# Tuning a minibinder against general stress protein 26

The surface this binder covered on bacterial general stress protein 26 is a patchwork of strands, loops and helices. Lysines and arginines give it positive charge, while tyrosine, proline and cysteine side chains offer places to pack, and exposed backbone offers hydrogen bonds.

Target sequence: MAFTDSTVVGIMSIPPTPREIIERAPYGSLATYANGHPRVRPMAFVLLDDGRLWSSTYHCSGKFLELQTNPHVEICFVDDRKLHVRIEGIVSLDGGPEKKRELLERNPKVRRHFPDELDPKFVHIEVRPSRIRWKKMGFCEYESFEFES

Starting binder, 92 residues: SEQKILTKLEDRLNVAVFEAKDSKQTVEDSVEVVKDIVNKNPEVGKSLFDNMLDIVQEVIGDWLGDNSDEIIKKVKKRAKKFFKKVLKKRKQ

Folding the sequences together gives this model.
């Protein structure tokens, strides 16, 4: 009987191996695709216990427009051991003051850009992952973890 | 359009910061990207220029993390000085 994993509604942890890679990586490379054109850039992310990833951007940024146009993303984290994680997901850009305040508390460096949660330039980025893929060192095949929709 | 200018700035800054070998080159190349865009787009006024500086801060901060504050300060200072000269010339 597997009581613990399937009986706790709303708690979805990523497996420990990809979690460690994400936590060791200095940034994530966020890929966007809008109007037939892919773009990629490094971004700082906060990894939540349930696998959501939070970040921020300026309201005037090109990436804000790209994400409004197409919220489907992939993020690649590469750690100091050269291990990587690929995360497919959907972006929400409508986080309000409570989520912004929590982001500022979790990653105070965001305050360099947005002093508080009421800054009109502040866009909260939430990535809701759908699938996480990673490799063990020296292996060709990916392991994967899929989130319930 | 203003969004096209900001997107081009973001793209070019990402390349410049990624390719720079040290902080001096980051400052020089980022300032040159800003100058080139301002020179090629006479419609850049104060409001759009302020948004351009926000993009500079975001891109450099994303790439360089904890060590970015002094670099951002230098780029913004030099870009602001340049833009003041551009505005003065437009009044002539």
């Amino acid at each position: 009987m597997a009581f613990t994993d399937s009986t706790v509604v709303g708690i979805m942890s990523i497996p420990p191996t990809p979690r460690e890679i994400i936590e060791r990586a200095p940034y994530g490379s966020l890929a966007t695709y809008a109007n037939g054109h892919p773009r990629v850039r490094p971004m700082a992310f906060v990894l939540l216990d349930d696998g959501r990833l939070w970040s921020s951007t300026y309201h005037c940024s090109g990436k804000f427009l790209e994400l409004q146009t197409n919220p489907h993303v992939e993020i690649c984290f590469v750690d100091d051991r050269k291990l990587h994680v690929r995360i497919e997901g959907i972006v929400s850009l409508d986080g309000g003051p409570e989520k912004k305040r929590e982001l500022l508390e979790r990653n105070p460096k965001v305050r360099r850009h947005f002093p508080d949660e009421l800054d009109p330039k502040f866009v909260h980025i939430e990535v809701r992952p759908s699938r996480i893929r990673w490799k063990k060192m020296g292996f060709c095949e990916y392991e994967s973890f899929e989130f319930e929709s | 359009s203003e969004q096209k200018i900001l997107t081009k700035l973001e793209d070019r800054l990402n390349v410049a910061v990624f390719e720079a070998k040290d902080s001096k080159q980051t400052v020089e190349d980022s300032v040159e990207v800003v100058k080139d865009i301002v020179n090629k787009n006479p419609e850049v006024g104060k409001s759009l220029f302020d948004n351009m500086l926000d993009i500079v801060q975001e891109v450099i901060g994303d790439w360089l993390g904890d060590n970015s504050d002094e670099i951002i300060k230098k780029v913004k200072k030099r870009a602001k000085k340049f833009f003041k000269k551009v505005l003065k010339k437009r009044k002539q």

All structures and binding effects described here, however plausible, were computed rather than measured.

In the starting model, the binder's first helix paired Glu10 with target Lys63 and Asp11 with target Arg39. Its third helix gathered Asp54, Gln57 and Glu58 around target Tyr58, and farther along, binder Asp66 and Asp69 met target Arg112. Each round made substitutions in the binder and compared the result with the baseline, the best design up to that point.

## Round 1: Glu10 to Gln, Glu58 to Lys

Changing Glu10 to Gln and Glu58 to Lys was predicted to impair binding severely. Both glutamates had formed salt bridges with target Lys63, and the variant could not be placed reliably. Neutralizing one acid and reversing the other's charge probably turned attraction into repulsion.

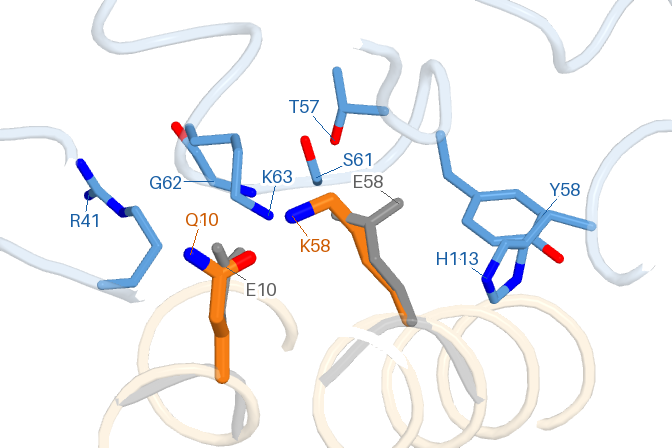
Glu10 to Gln and Glu58 to Lys, overlaid on the earlier pose near target Tyr58 and Lys63, with old side chains gray, new ones orange and target residues blue. These views use one predicted model apiece and draw its polar contacts as dashes; the description keeps to bonds found in a majority of the models.

## Round 2: Asn14 to Ser, Asp54 to Glu

With Asn14 to Ser and Asp54 to Glu, the design ranked far lower. Binder Asn14 had only grazed target Arg41 and Pro42, whereas Asp54 had rested against target Tyr58 and paired with target Lys121. No dependable pose emerged. Glutamate keeps the charge but may have been too long here, although the serine could share the blame.

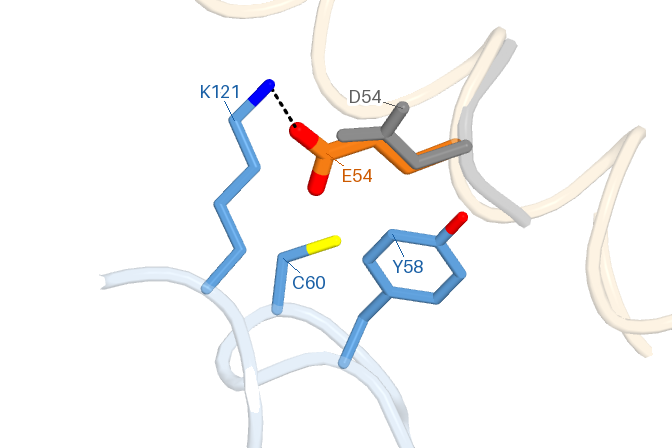
Asp54 to Glu beside target Tyr58, Cys60 and Lys121.

## Round 3: Ile55 to Leu, Glu58 to Lys

Ile55 to Leu with Glu58 to Lys was predicted to destabilize the complex greatly. Binder Ile55 had lain against target Cys60 and Ser61, while Glu58 had hydrogen-bonded to target Thr57 and the backbone of target Tyr58. The binder's placement became uncertain, and the charge reversal shared with round 1 was the likelier cause.

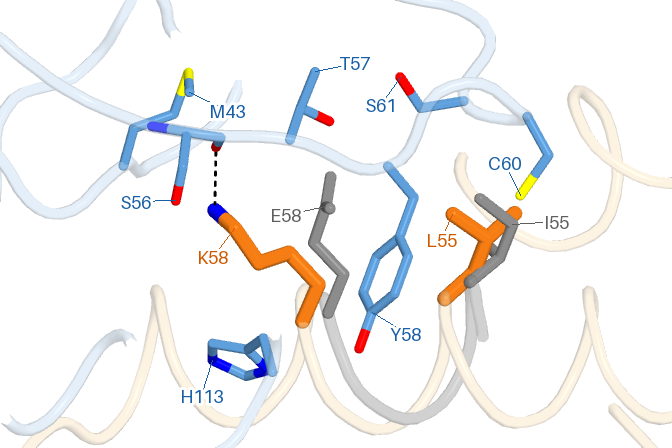
Ile55 to Leu and Glu58 to Lys near target Thr57, Tyr58, Cys60 and Ser61.

## Round 4: Glu10 to Asp, Asp62 to Asn

Together, Glu10 to Asp and Asp62 to Asn were expected to hurt. Binder Glu10 had reached target Lys63 and the backbone of target Gly62, but aspartate, one carbon shorter, held no lasting contact. Asn62 stayed against target Pro42 and added a hydrogen bond to its backbone. The lost reach may have mattered, though its cost was not isolated.

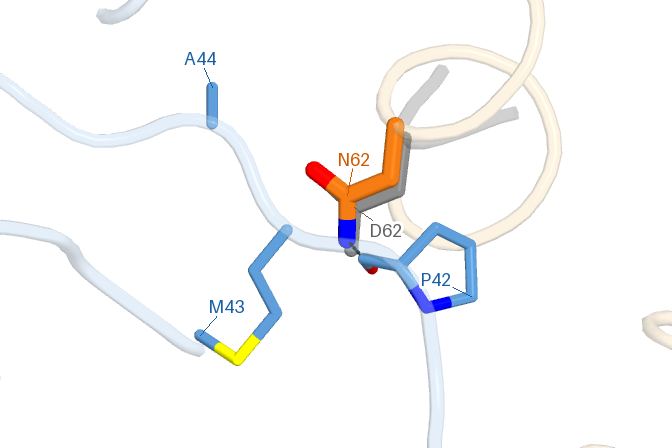
Asp62 to Asn beside target Pro42, Met43 and Ala44.

## Round 5: Thr26 to Ile

Thr26 to Ile ranked lower than the baseline. This position lies in the binder's second helix, and neither side chain engaged the target consistently, so the contacts did not explain the result.

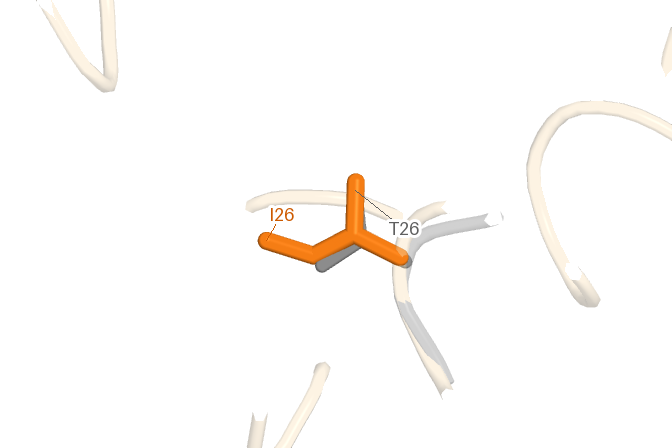
Thr26 to Ile, with no target residue near enough to draw.

## Round 6: Glu10 to Arg, Asp66 to Asn

Glu10 to Arg combined with Asp66 to Asn was expected to hurt badly. Binder Glu10 had paired with target Lys63, and Asp66, in the loop after the third helix, with target Lys109 and Arg112. The variant had no trustworthy pose, plausibly because it had become less complementary to this basic surface.

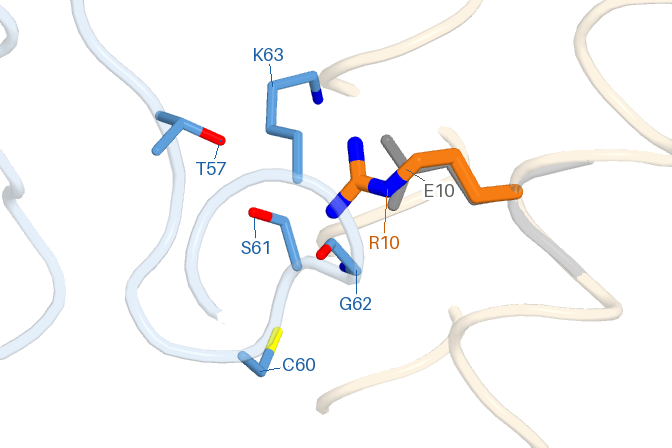
Glu10 to Arg, overlaid on the earlier pose near target Gly62 and Lys63.

## Round 7: Asp62 to Asn

On its own, Asp62 to Asn was predicted to impair binding. The amide, which can donate a hydrogen bond where a carboxylate cannot, again engaged the backbone of target Pro42. Elsewhere, binder Asp54 stopped packing against target Lys121. A new hydrogen bond was evidently no guarantee of a gain, and the starting design remained the baseline.

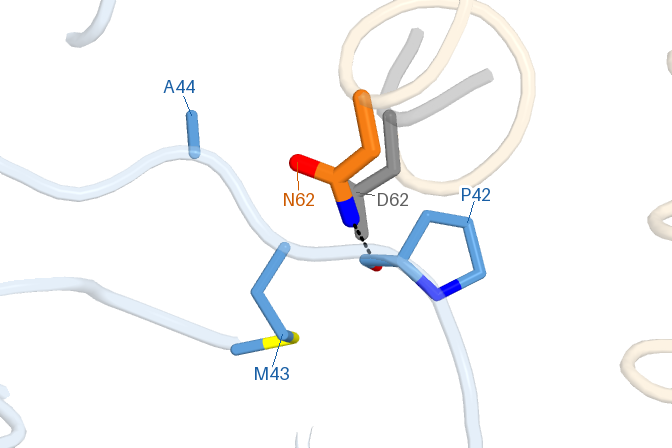
Asp62 to Asn with target Pro42, Met43 and Ala44.

## Round 8: Val17 to Ile, Asn51 to Asp, Asp62 to Asn

The combination of Val17 to Ile, Asn51 to Asp and Asp62 to Asn was predicted to improve binding, and all three entered the baseline. Binder position 17 had no persistent target contact before or after, and Asp51 leaned on target Cys60 as the asparagine had. Asn62 bonded to the backbone of target Pro42 and now also touched target Met43, while binder Trp63 gained packing against target Tyr27.

In exchange, binder Glu10 and Gly65 lost hydrogen bonds to target Gly62 and Arg112 respectively, and Asp54 lost its packing with target Lys121. Since Asn62 alone had ranked lower, the gain seemed to need at least one of its companions, perhaps through broader packing or because Asp51 restored the net charge.

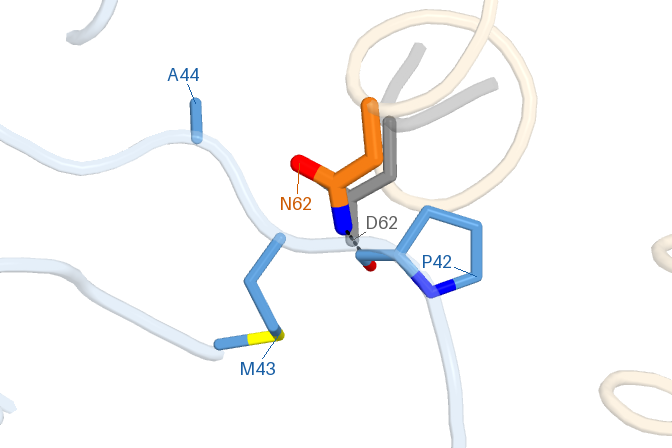
Asp62 to Asn next to target Pro42, Met43 and Ala44.

## Round 9: Lys24 to Glu, Gly61 to Ser

Lys24 to Glu and Gly61 to Ser were jointly predicted to stabilize the complex, and both were carried forward. Position 24, in the second helix, stayed out of the interface. The new binder Ser61 brushed target Arg112 and His113, and binder Ser68 gained a hydrogen bond to that arginine. A more negative binder may suit this target, or replacing glycine may have steadied the third helix, but the round could not separate these ideas.

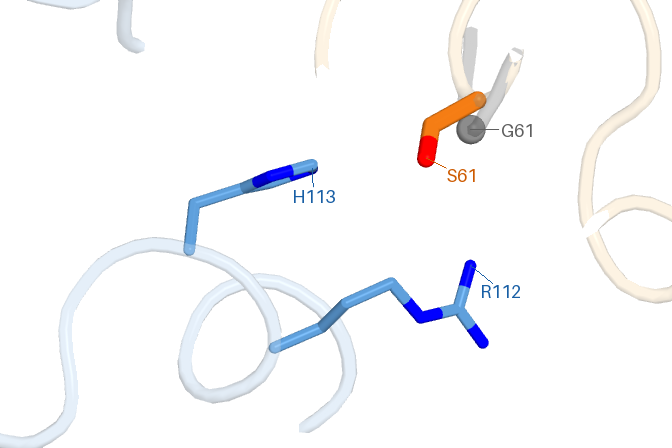
Gly61 to Ser near target Arg112 and His113.

## Round 10: Thr7 to Glu, Asp54 to Met, Ser61 to Glu

The variant carrying Thr7 to Glu, Asp54 to Met and Ser61 to Glu ranked far lower. Binder Thr7 and Ser61 had made only glancing contacts, whereas Asp54 had held a salt bridge to target Lys121 that methionine cannot form. With no reliable pose, the cause stayed open, but extra negative charge was clearly not enough.

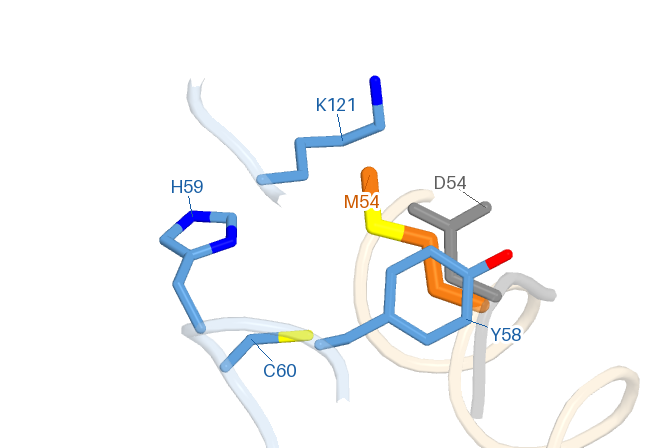
Asp54 to Met near target Tyr58, His59, Cys60 and Lys121.

## Round 11: Leu6 to Phe, Asn14 to Asp, Glu58 to Met

Leu6 to Phe, Asn14 to Asp and Glu58 to Met were together predicted to impair binding sharply. Binder Phe6 still lay against target Cys60, and Asp14 remained peripheral. Met58 preserved the packing with target Thr57 and Tyr58 but gave up the hydrogen bonds to them and the salt bridge to target Lys63. Binder Gln3 also lost its bond to the backbone of target Cys60. The result suggested that filling the space at position 58 could not replace its polar contacts.

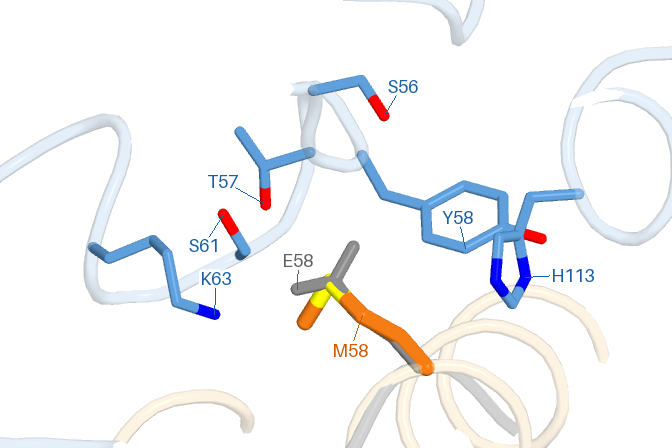
Glu58 to Met among target Thr57, Tyr58 and Lys63.

## Round 12: Asn14 to Glu, Asp54 to Met, Ile55 to Met

A large destabilization of the complex was predicted for Asn14 to Glu, Asp54 to Met and Ile55 to Met. Binder Glu14 found no stable partner. Met54 touched target Tyr58 and Lys121 without a salt bridge, and Met55 kept target Ser61 but left target Cys60.

Farther off, binder Glu10 lost its pairing with target Lys63, and Asn62 its hydrogen bond to target Pro42. New contacts from binder Trp63 to target Arg41 and from binder Asp66 to target Arg112 apparently did not compensate.

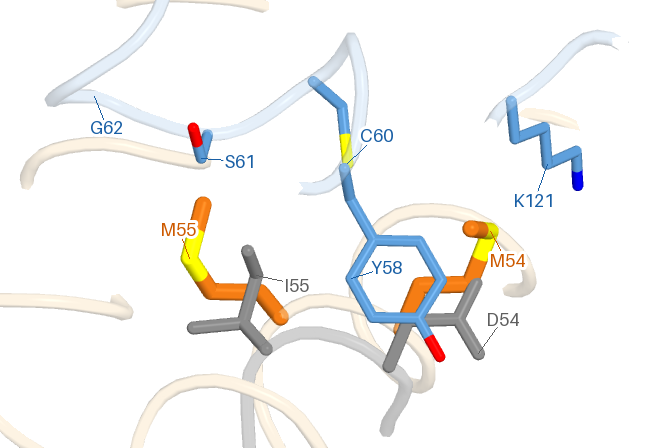
Asp54 to Met and Ile55 to Met beside target Tyr58, Cys60, Ser61 and Lys121.

## Round 13: Asp11 to Leu

Asp11 to Leu was expected to make little difference, and the baseline kept its aspartate. Leucine packed against target Arg39 as aspartate had, but without the salt bridge. That charge pair therefore looked dispensable, perhaps because its attraction was offset by the cost of shedding water.

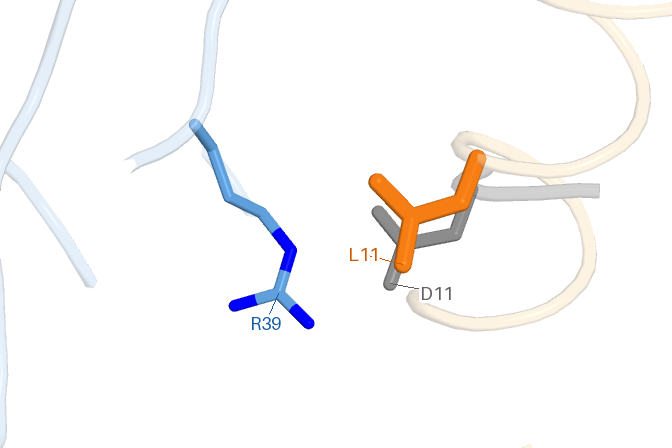
Asp11 to Leu beside target Arg39.

## Round 14: Gln57 to His, Ser61 to Gly, Asn62 to Asp

Gln57 to His, together with the reversions Ser61 to Gly and Asn62 to Asp, ranked lower. Binder His57 reproduced glutamine's hydrogen bonds to target Tyr58, His113 and the Arg112 backbone. Gly61 lost serine's light touch on the target, and Asp62 traded target Pro42 and Met43 for a salt bridge with target Lys63.

Binder Gln3 and Leu6 also lost contacts with target Cys60, and binder Ser68 its bond to target Arg112. Because histidine kept its partners, the reversions were the likelier source of the decline.

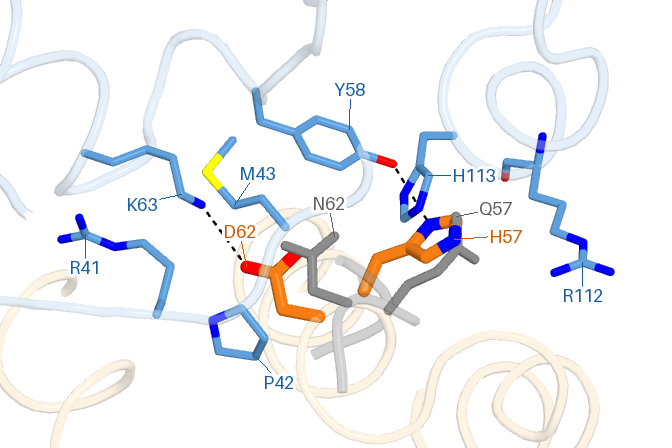
Gln57 to His and Asn62 to Asp with target Pro42, Tyr58, Lys63, Arg112 and His113.

## Round 15: Glu58 to Ile

By itself, Glu58 to Ile was predicted to impair binding drastically. No convincing placement was found for the variant. Branched and nonpolar, isoleucine cannot supply glutamate's hydrogen bonds to target Thr57 and Tyr58 or its salt bridge to target Lys63. This single substitution gave the clearest evidence that binder Glu58 anchored the modelled interface.

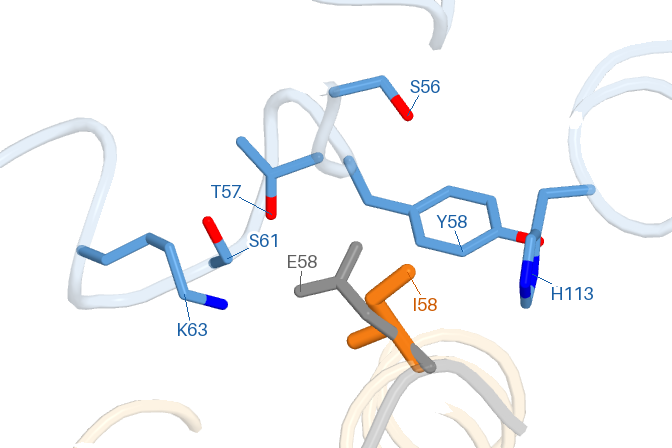
Glu58 to Ile near target Thr57, Tyr58 and Lys63.

## Round 16: Asp54 to Ser, Gln57 to Asn

Shortening two side chains, Asp54 to Ser and Gln57 to Asn, was expected to hurt greatly. Binder Ser54 still touched target Tyr58 but had no charge to offer target Lys121. Asn57 retained the hydrogen bonds yet no longer packed against target His113. Either loss, or both, could have accounted for the drop.

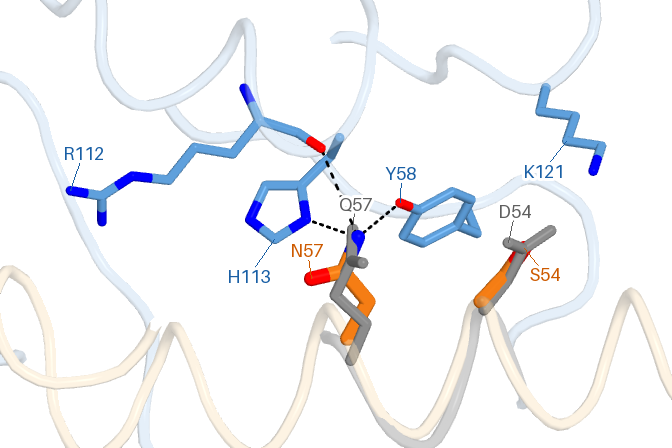
Asp54 to Ser and Gln57 to Asn beside target Tyr58, Arg112, His113 and Lys121.

## Round 17: Asp11 to Glu, Asn62 to Arg, Asp69 to Pro

With Asp11 to Glu, Asn62 to Arg and Asp69 to Pro, the binder ranked much lower. Its pose could not be established. Position 11 had already tolerated leucine, so suspicion fell on the others. Arginine brought bulk and positive charge where Asn62 had fitted against target Pro42 and Met43. Proline removed an acid that had paired with target Arg112, and may also have distorted the fourth helix.

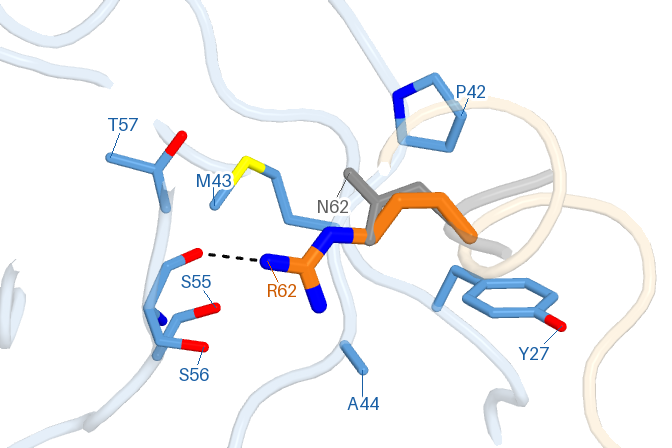
Asn62 to Arg near target Tyr27, Pro42 and Met43.

## Round 18: Leu6 to Ile

Leu6 to Ile was expected to help, and it joined the baseline. This first-helix side chain shifted its packing from target Cys60 to target Ser61, while binder Gln3 lost its hydrogen bond to the backbone of target Cys60. Isoleucine matches leucine in size but branches closer to the backbone, so the gain may have come from a better fit against the target loop.

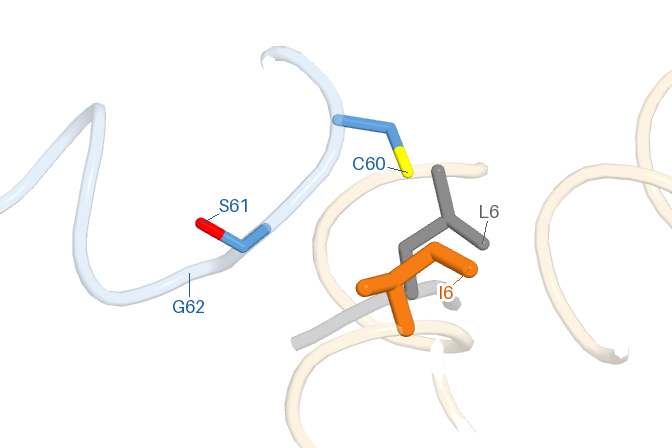
Leu6 to Ile beside target Cys60, Ser61 and Gly62.

## The resulting design

The best design was that of round 18, which ranked far higher than the start and had a confidently predicted interface. It carried Leu6 to Ile, Val17 to Ile, Lys24 to Glu, Asn51 to Asp, Gly61 to Ser and Asp62 to Asn.

Final sequence: SEQKIITKLEDRLNVAIFEAKDSEQTVEDSVEVVKDIVNKNPEVGKSLFDDMLDIVQEVISNWLGDNSDEIIKKVKKRAKKFFKKVLKKRKQ

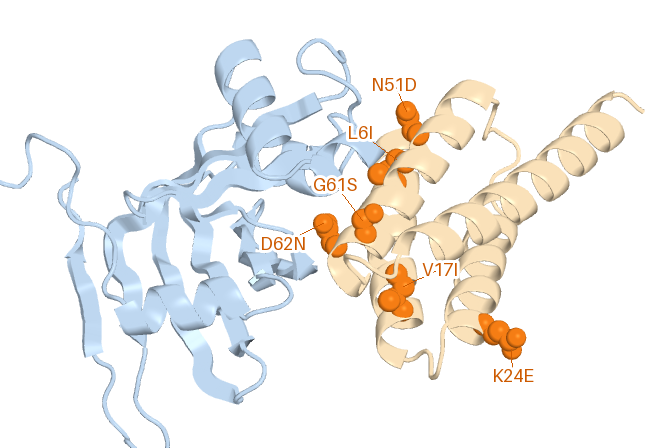
The whole final complex, with the target pale blue, the binder pale orange and side chains that differ from the start as orange spheres.

## What this target wants from a binder

Above all, the predictions favored well-placed acids. Binder Glu58, engaging target Thr57, Tyr58 and Lys63, had the strongest support. Glu10 facing target Lys63 and Asp54 facing target Lys121 also appeared important, although they were only ever changed alongside other positions. The same caution applies to binder Asp66 and Asp69, which ended up paired with target Lys109 and Arg112 respectively.

Around those charges, the favored design set branched hydrophobic residues, Ile6 and Ile55, against the target's Cys60 and Ser61 loop, and the aromatic Trp63 against target Tyr27 and Pro42. Binder Gln57 was long enough both to hydrogen-bond to target His113 and to pack against it, while the small binder Ser61 and Ser68 bonded to target Arg112. Asn62 against target Pro42 and Met43 was favored only in combination with other substitutions.

The predictions disfavored variants with positive charge at binder positions 10, 58 or 62, nonpolar replacements at 54 or 58, or acids of altered length at 10 or 54. The salt bridge at position 11, by contrast, could be given up with little predicted change, so each contact is worth testing individually.